A phenylalanine sits in a loop of this target, with a tryptophan from the same loop close by. Large aromatic side chains like these offer a binder greasy surface, but the charged residues around them limit what can be placed there. The target is Interleukin-18-binding protein isoform X1 from Xenopus, a member of a family that captures the immune signal interleukin-18. Nobody measured binding here: structures and outcomes alike are the output of a structure prediction model.

Target sequence: MPSRLSQPGQGILGTFSLFYLLLTQCCSVSHGKAVIRRPKIISPKDNAAIAAQGSGCTITCVARSSWPDFHIVYWLADNNFIEDKFPDGRVWEEPERQSAGQTTEKSLVFSSVEEKDFSVRFCCVVQDPSGADIRNISLQRGPQVLTSPPERSHQETPQPSSSDTRT
Starting binder, 69 residues: MSLRRIIHRILRAILTALMQYFLSRKARASDDAPSPNLTPEQRAERRAIRRAAFALYEAKQALDEEEEQ

In silico complex, binder last:
């Protein structure tokens, strides 16, 4: 037992785990992947999201990754993590949600939009072992408040009513 | 294959494996809860994972730029 393993000076566990991962990358390159594509943010398509001061808001980032178990999607505000920029919890991230087509959704939620939020540069980041993609988003003032659309029609089995009495 | 290409290939594989390692911890640790529901330990771990992933991405970009030259 003469050798001590390289010590984890950086908090990274076990050189043996790293060697195992390296070997699997070298040896099973063709089985685990066909053509590895860099991750891509699909939505939002514009650089902006509409919001009204005093109202709640949700912005959803949709990203594609070829790595179903090894990807991350998150938001930044002025190059800070959301919990650091908004320590009072007025703005937070929801958990990732997986969707069809190797896509992941990550929502940024405002309990209430404040005037200072309109000057913040938000961005969505997706990363996986193949790379990253970044999309800059800014808030823009809407002319008026709109409710989030999914029409909540639990009871609308067959038509006939075309208009809902709720927004 | 030149020695330089072999070294870049090895370095790229190391960065990829480190990324997989850190992202596997994300899937088990804290990304299943909204930010306000995380304990301070979970928040610190989430922050560390995101910082590590971003640093690995930057390192891989720098390696790719060096190879293009």
């Amino acid at each position: 037992m003469p050798s001590r393993l390289s010590q984890p000076g950086q908090g990274i566990l076990g050189t043996f785990s790293l060697f195992y991962l390296l070997l699997t990358q070298c040896c099973s390159v063709s089985h685990g992947k066909a053509v590895i594509r860099r991750p891509k943010i699909i939505s939002p398509k514009d650089n902006a999201a509409i919001a009204a001061q005093g109202s709640g808001c949700t912005i959803t980032c949709v990203a594609r990754s070829s790595w179903p178990d090894f990807h991350i999607v998150y938001w930044l505000a002025d190059n800070n993590f959301i919990e650091d920029k908004f320590p009072d919890g007025r703005v937070w991230e929801e958990p990732e949600r997986q969707s069809a087509g190797q896509t992941t959704e990550k929502s940024l939620v405002f309990s209430s939009v404040e005037e200072k939020d309109f000057s913040v540069r938000f961005c969505c980041v997706v990363q996986d072992p193949s790379g990253a993609d970044i999309r800059n988003i800014s808030l823009q003032r809407g002319p008026q408040v709109l409710t989030s659309p999914p029409e909540r029609s639990h009871q609308e089995t067959p038509q006939p009513s075309s208009s809902d009495t709720r927004t | 294959m030149s020695l330089r290409r072999i070294i870049h290939r090895i370095l790229r594989a190391i960065l990829t494996a480190l990324m997989q390692y850190f992202l596997s911890r994300k899937a088990r640790a804290s990304d299943d809860a909204p930010s306000p529901n995380l304990t301070p330990e979970q928040r610190a771990e989430r922050r560390a994972i995101r910082r590590a992933a971003f640093a690995l991405y930057e390192a891989k970009q720098a390696l790719d730029e060096e190879e293009e030259q």

The phenylalanine is the target's F70, and its neighbor is W67. In the starting model, the binder's helix 1 lay over them, with Q20 and L23 touching F70. The loop after helix 1 placed K26 near the target's H71, I72 and E96. Helix 3 carried arginines R46, R47 and R50 to the target's acidic E83, D84 and E93. Each trial below altered the parent sequence, meaning the best design so far.

The first trial made one edit in helix 1, M19F. The short version for M19F: likely worse binding, so the parent sequence stood. M19 had rested against the target's P129. F19 reached Q127 and D128 as well, while the neighboring Q20 lost its contact with the target's W67. The added contacts do not explain the decline; perhaps the bulkier ring suited the spot less well.

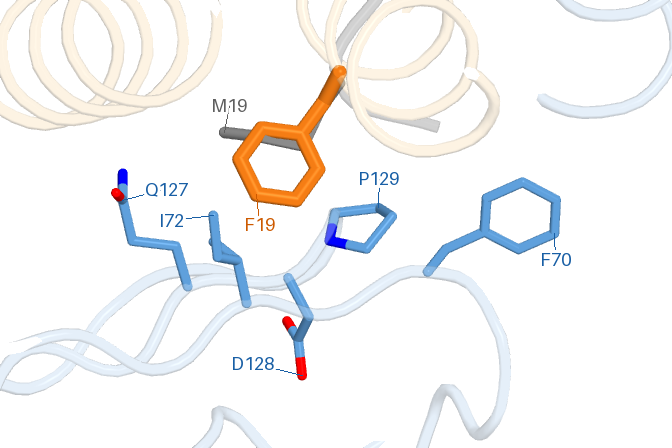
Close-up of M19F, with the old side chain gray, the new one orange, and the target's F70, I72, Q127, D128 and P129 blue. The close-ups each come from a single predicted structure, whose polar contacts are dashed; only those that persist from model to model count as bonds in the text.

The second trial paired two helix 3 edits, A53G and K60F. Together they were expected to weaken binding, and neither was kept. A53 had made a backbone H-bond to the target's Q127, and K60's side chain had bonded to the backbone of P129. Both bonds disappeared. Phenylalanine's side chain cannot form such a bond, which may be part of the cost, but the pair cannot be separated.

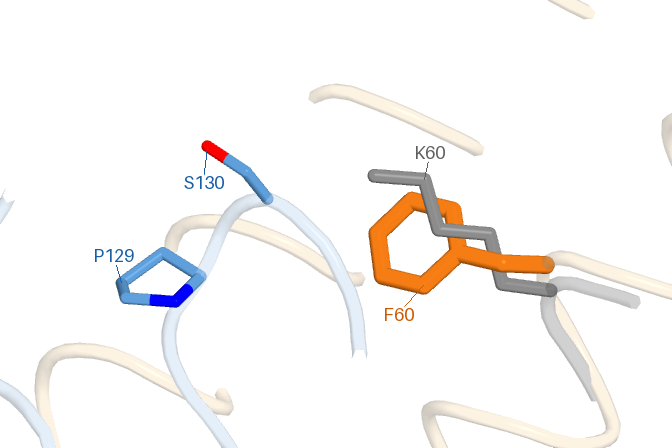
Close-up of K60F beside the target's P129 and S130.

The third trial returned to helix 1 with M19K. Against the target, the M19K variant was predicted to perform far worse than the parent sequence, which was retained. The model no longer placed the binder with confidence, so K19 has no reliable contacts to describe. A likely reason is that lysine put a charge where an uncharged side chain had met P129.

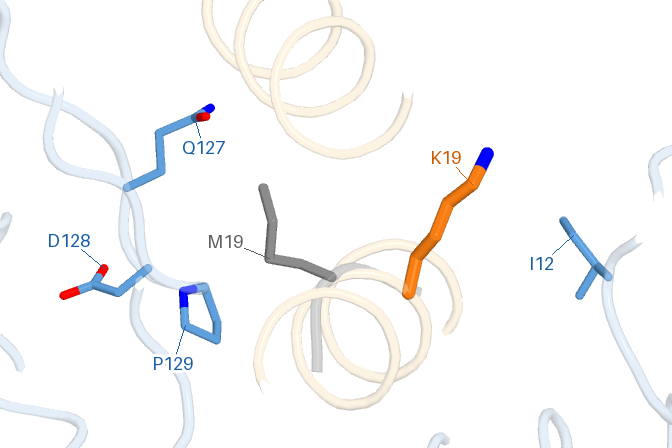
Close-up of M19K, laid onto the earlier design's pose, near the target's I12, Q127, D128 and P129.

The fourth trial joined A13Q in helix 1 to R51Y in helix 3. It would seem that the pair left predicted affinity for the target about where it was, and the parent sequence did not change. Residue 13 made only marginal contact before and after. R51 had lain against the target's F81, and Y51 did the same, plausibly because an aromatic ring can also pack there.

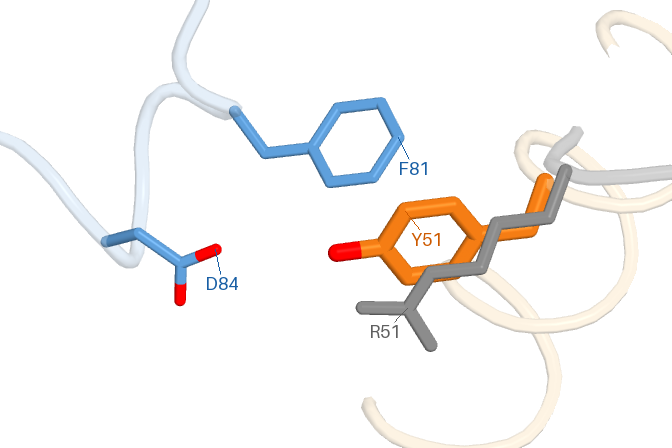
Close-up of R51Y, with the target's F81 and D84.

The fifth trial was A17M, in the middle of helix 1. The short version for A17M: likely little or no change, and the edit was not adopted. A17 had touched the target's L21 and L22, whereas M17 came only marginally near the target's L18. Binder residues I14 and Q20 also lost contacts, with L22 and Q25. The model seemed to tolerate these losses, which hints that this end of the interface contributed little.

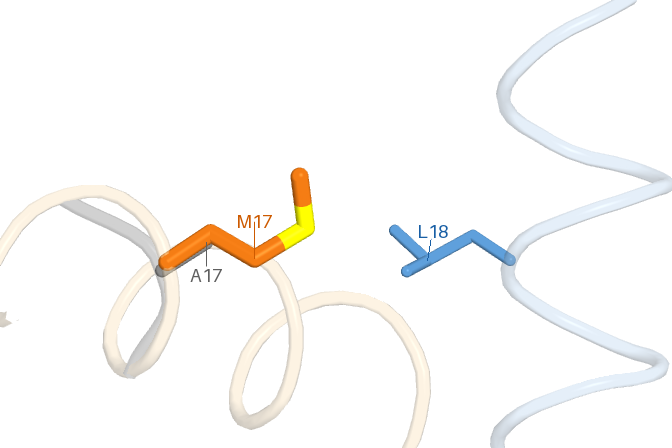
Close-up of A17M, with the old binder laid onto the new pose and the target's L18 shown.

The sixth trial combined S35N, in the loop before helix 3, with F54L in helix 3. The pair was expected to weaken binding, so the parent sequence remained. S35 had packed against the target's W92 and shared a backbone-to-backbone H-bond with E93; N35 held no lasting contact. Residue 54 stayed at the margin of Y74 and Q127 in both versions. The loss at 35 is the more visible change, though the trial does not isolate it.

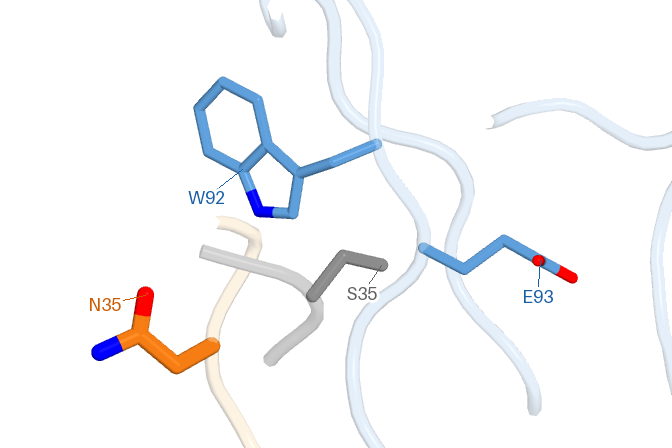
Close-up of S35N, with the target's W92 and E93.

The seventh trial set P34Q, in the same loop, alongside R50Q in helix 3. Against the target, this variant was predicted to perform far worse than the parent sequence, which carried on unchanged. P34 had touched the target's P95. R50 had packed on Y74 and F81 and formed a salt bridge with E93, despite having the like-charged K106 nearby. The new model was too uncertain to show what replaced these contacts. Glutamine has no charge to offer E93, which may have mattered, but P34Q could have contributed too.

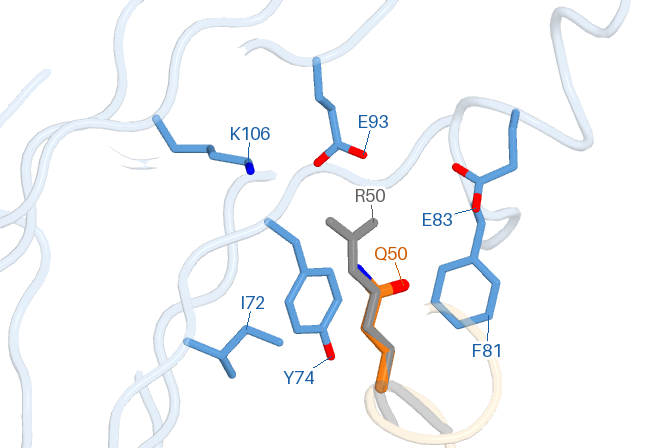
Close-up of R50Q, laid onto the earlier design's pose, with the target's I72, Y74, F81, E83, E93 and K106.

The eighth trial joined L23A in helix 1 to D31E in helix 2. It would seem that the pair left predicted affinity lower, and neither edit was carried forward. L23 had covered the target's F70, H71 and I72; the smaller A23 kept F70 and H71 but lost I72. D31 had sat near E96, a like charge, while E31 touched I72 and formed a salt bridge with K106. The binder also shifted, and I14 and A17 lost contacts with the target's leucines. Losing greasy surface at 23 may have outweighed the new salt bridge.

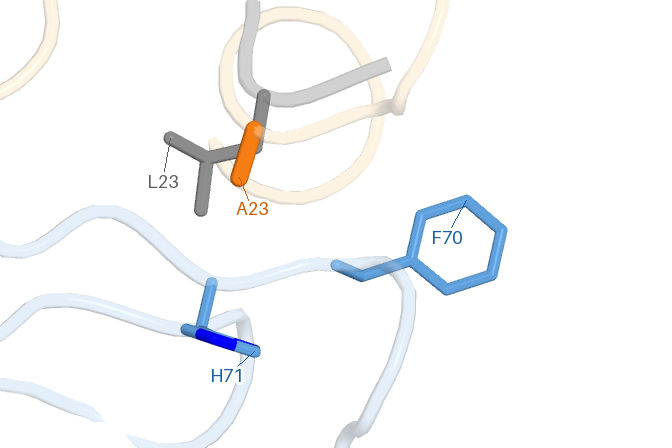
Close-up of L23A, with the old binder laid onto the new pose and the target's F70 and H71 shown.

The ninth trial was K26M, in the loop after helix 1. The short version for K26M: likely worse binding, and K26 was kept. Its side chain had bonded to the backbone of the target's H71, packed on I72 and formed a salt bridge with E96. M26 held none of these. Methionine has no charge to pair with E96, a plausible reason for the decline.

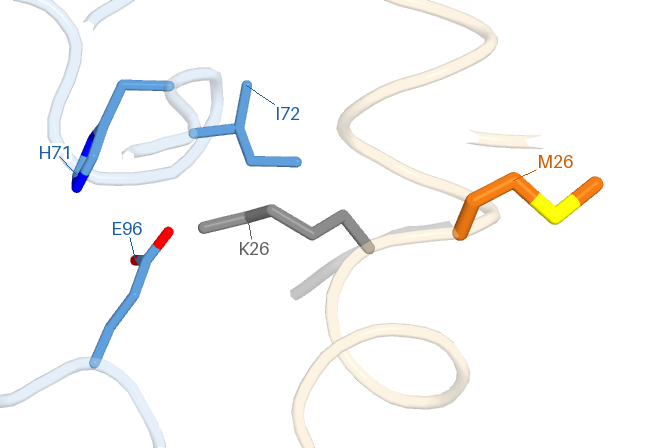
Close-up of K26M, with the target's H71, I72 and E96.

The tenth trial placed R50P and Y57W together in helix 3. They were expected to weaken binding, and the parent sequence stayed in place. P50 still packed on the target's Y74 and F81, and also on I72, but R50's salt bridge with E93 was gone. W57 touched G131 and A132, just as Y57 had. The missing charge is a reasonable suspect, though the edits were not tested apart.

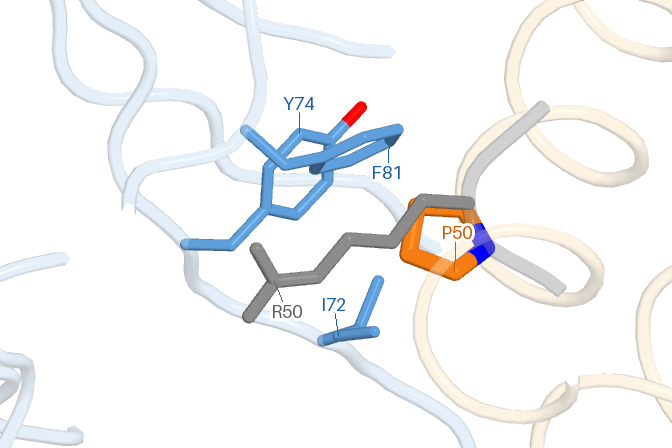
Close-up of R50P, with the old binder laid onto the new pose and the target's I72, Y74 and F81 shown.

The eleventh trial tested D31E alone. Against the target, the D31E variant was predicted to perform far better than the parent sequence, so E31 was carried forward. D31 had only sat near the like-charged E96. E31 was still near E96, but it also packed on I72 and formed a salt bridge with K106, perhaps because glutamate is one carbon longer. The binder's R28 gained contact with I72 and a salt bridge with E96. Compared with the eighth trial, this result points to L23A as the harmful half of that pair.

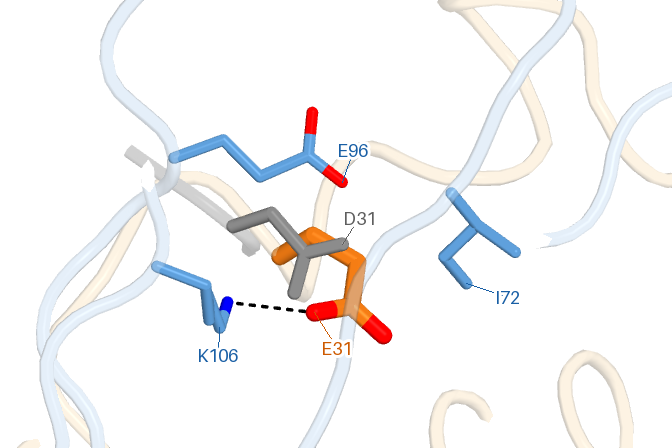
Close-up of D31E, with the target's I72, E96 and K106.

The twelfth trial combined L23R with E31N. It would seem that the pair left predicted affinity far lower, and the parent sequence, now with E31, was retained. L23 had been packing on the target's F70, I72, Q127 and D128, and E31 had been paired with K106. With both replaced, the model gave no dependable placement. Asparagine carries no charge for K106, and arginine brings one to F70 and I72; either change could have hurt.

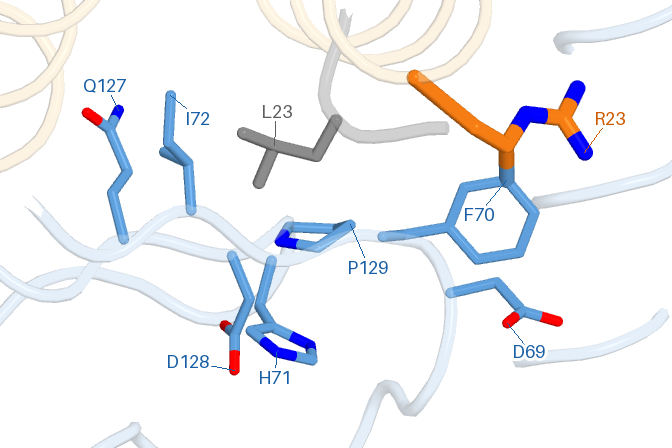
Close-up of L23R, with the target's D69, F70, H71, I72, Q127, D128 and P129.

The thirteenth trial joined Q20M in helix 1 to P36K in the loop before helix 3. The short version for the pair: likely better binding, and both edits were carried forward. M20 gave up Q20's H-bond to the target's Q25 but still packed on W67, F70 and P129. K36 continued to touch W92, as P36 had. Methionine's nonpolar side chain plausibly suits the aromatic pair, but the gain cannot be divided between the edits.

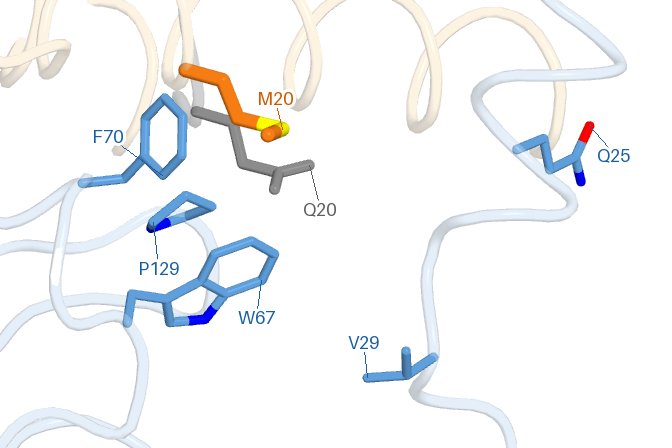
Close-up of Q20M, with the target's Q25, V29, W67, F70 and P129.

The fourteenth trial was R25E, in the loop after helix 1. The edit was expected to leave binding about as it was, and R25 stayed. Both residues were only marginally near the target's D69. That slight contact may be why reversing the charge made so little difference.

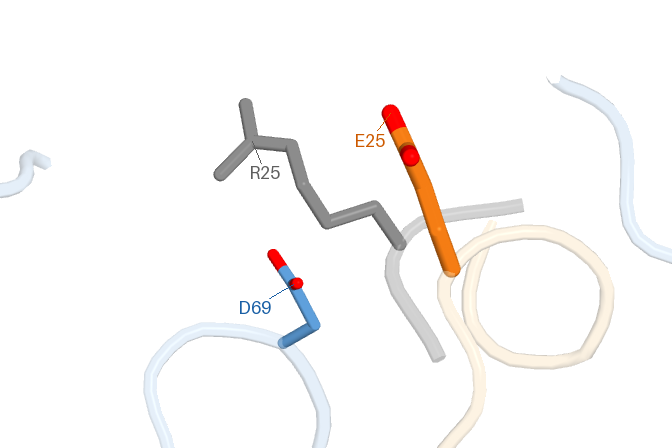
Close-up of R25E, with the target's D69.

The fifteenth trial paired F22Y in helix 1 with K26E in the following loop. Against the target, this variant was predicted to perform on par with the parent sequence, which did not change. Neither position held a lasting contact before or after. K26 had mattered in the ninth trial, but once E31 was in place, R28 had taken over the salt bridge with E96. That may explain why K26 had become dispensable.

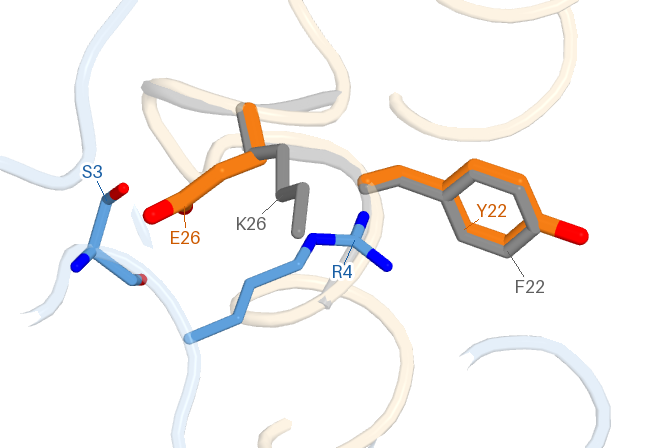
Close-up of K26E and F22Y, with the old binder laid onto the new pose and the target's S3 and R4 shown.

The sixteenth trial combined A53V with E67Y, both in helix 3. It would seem that the pair left predicted affinity lower, and neither was adopted. A53's backbone H-bond to the target's Q127 gave way to side-chain packing by V53, and M20 lost its contact with P129. Residue 67 touched nothing in either version. Alanine may simply be the right size at 53: smaller glycine and larger valine both lost the bond, though each was tested with a partner.

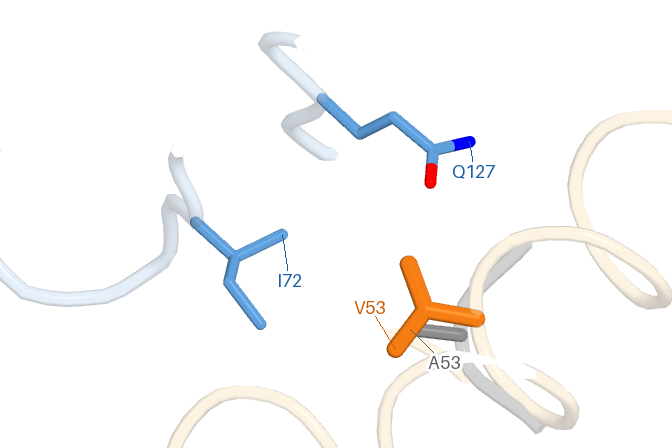
Close-up of A53V, with the target's I72 and Q127.

The best design overall was therefore the parent sequence set by the thirteenth trial, which carries D31E, Q20M and P36K. It was predicted to bind far better than the start.

Final design: MSLRRIIHRILRAILTALMMYFLSRKARASEDAPSKNLTPEQRAERRAIRRAAFALYEAKQALDEEEEQ

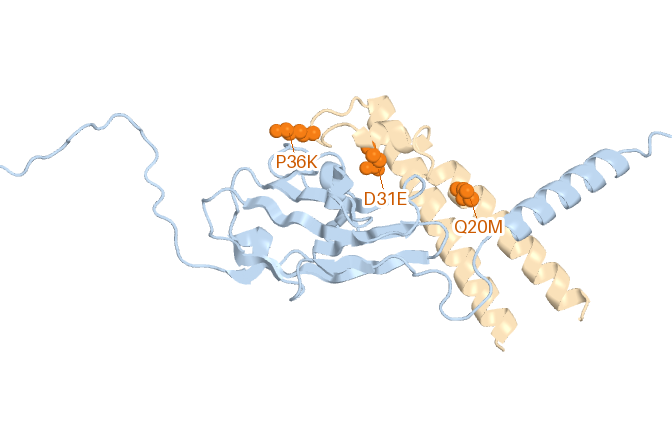
The whole final complex, with the target pale blue, the binder pale orange, and the side chains that differ from the start shown as orange spheres.

The predictions favor a binder whose helix 1 presents nonpolar side chains to the target's F70, W67, I72 and P129. Leucine at 23 and methionine at 19 fit best among the residues tried; a charge at 19 is best avoided, and probably at 23 too. Methionine at 20 looks suitable, though its benefit was never separated from that of K36. At 31, glutamate is favored over aspartate because it can pair with K106, while R28 answers E96. In helix 3, arginine at 50 appears worth keeping for E93, and R46 and R47 face the same acidic patch, although neither was tested. Small residues at 35 and 53 seem to help the backbone bond to E93 and Q127, and K60 may help by reaching P129, but the evidence for all three comes from paired edits. Positions 13, 17, 25 and 51 tolerated the changes tried, leaving more freedom there.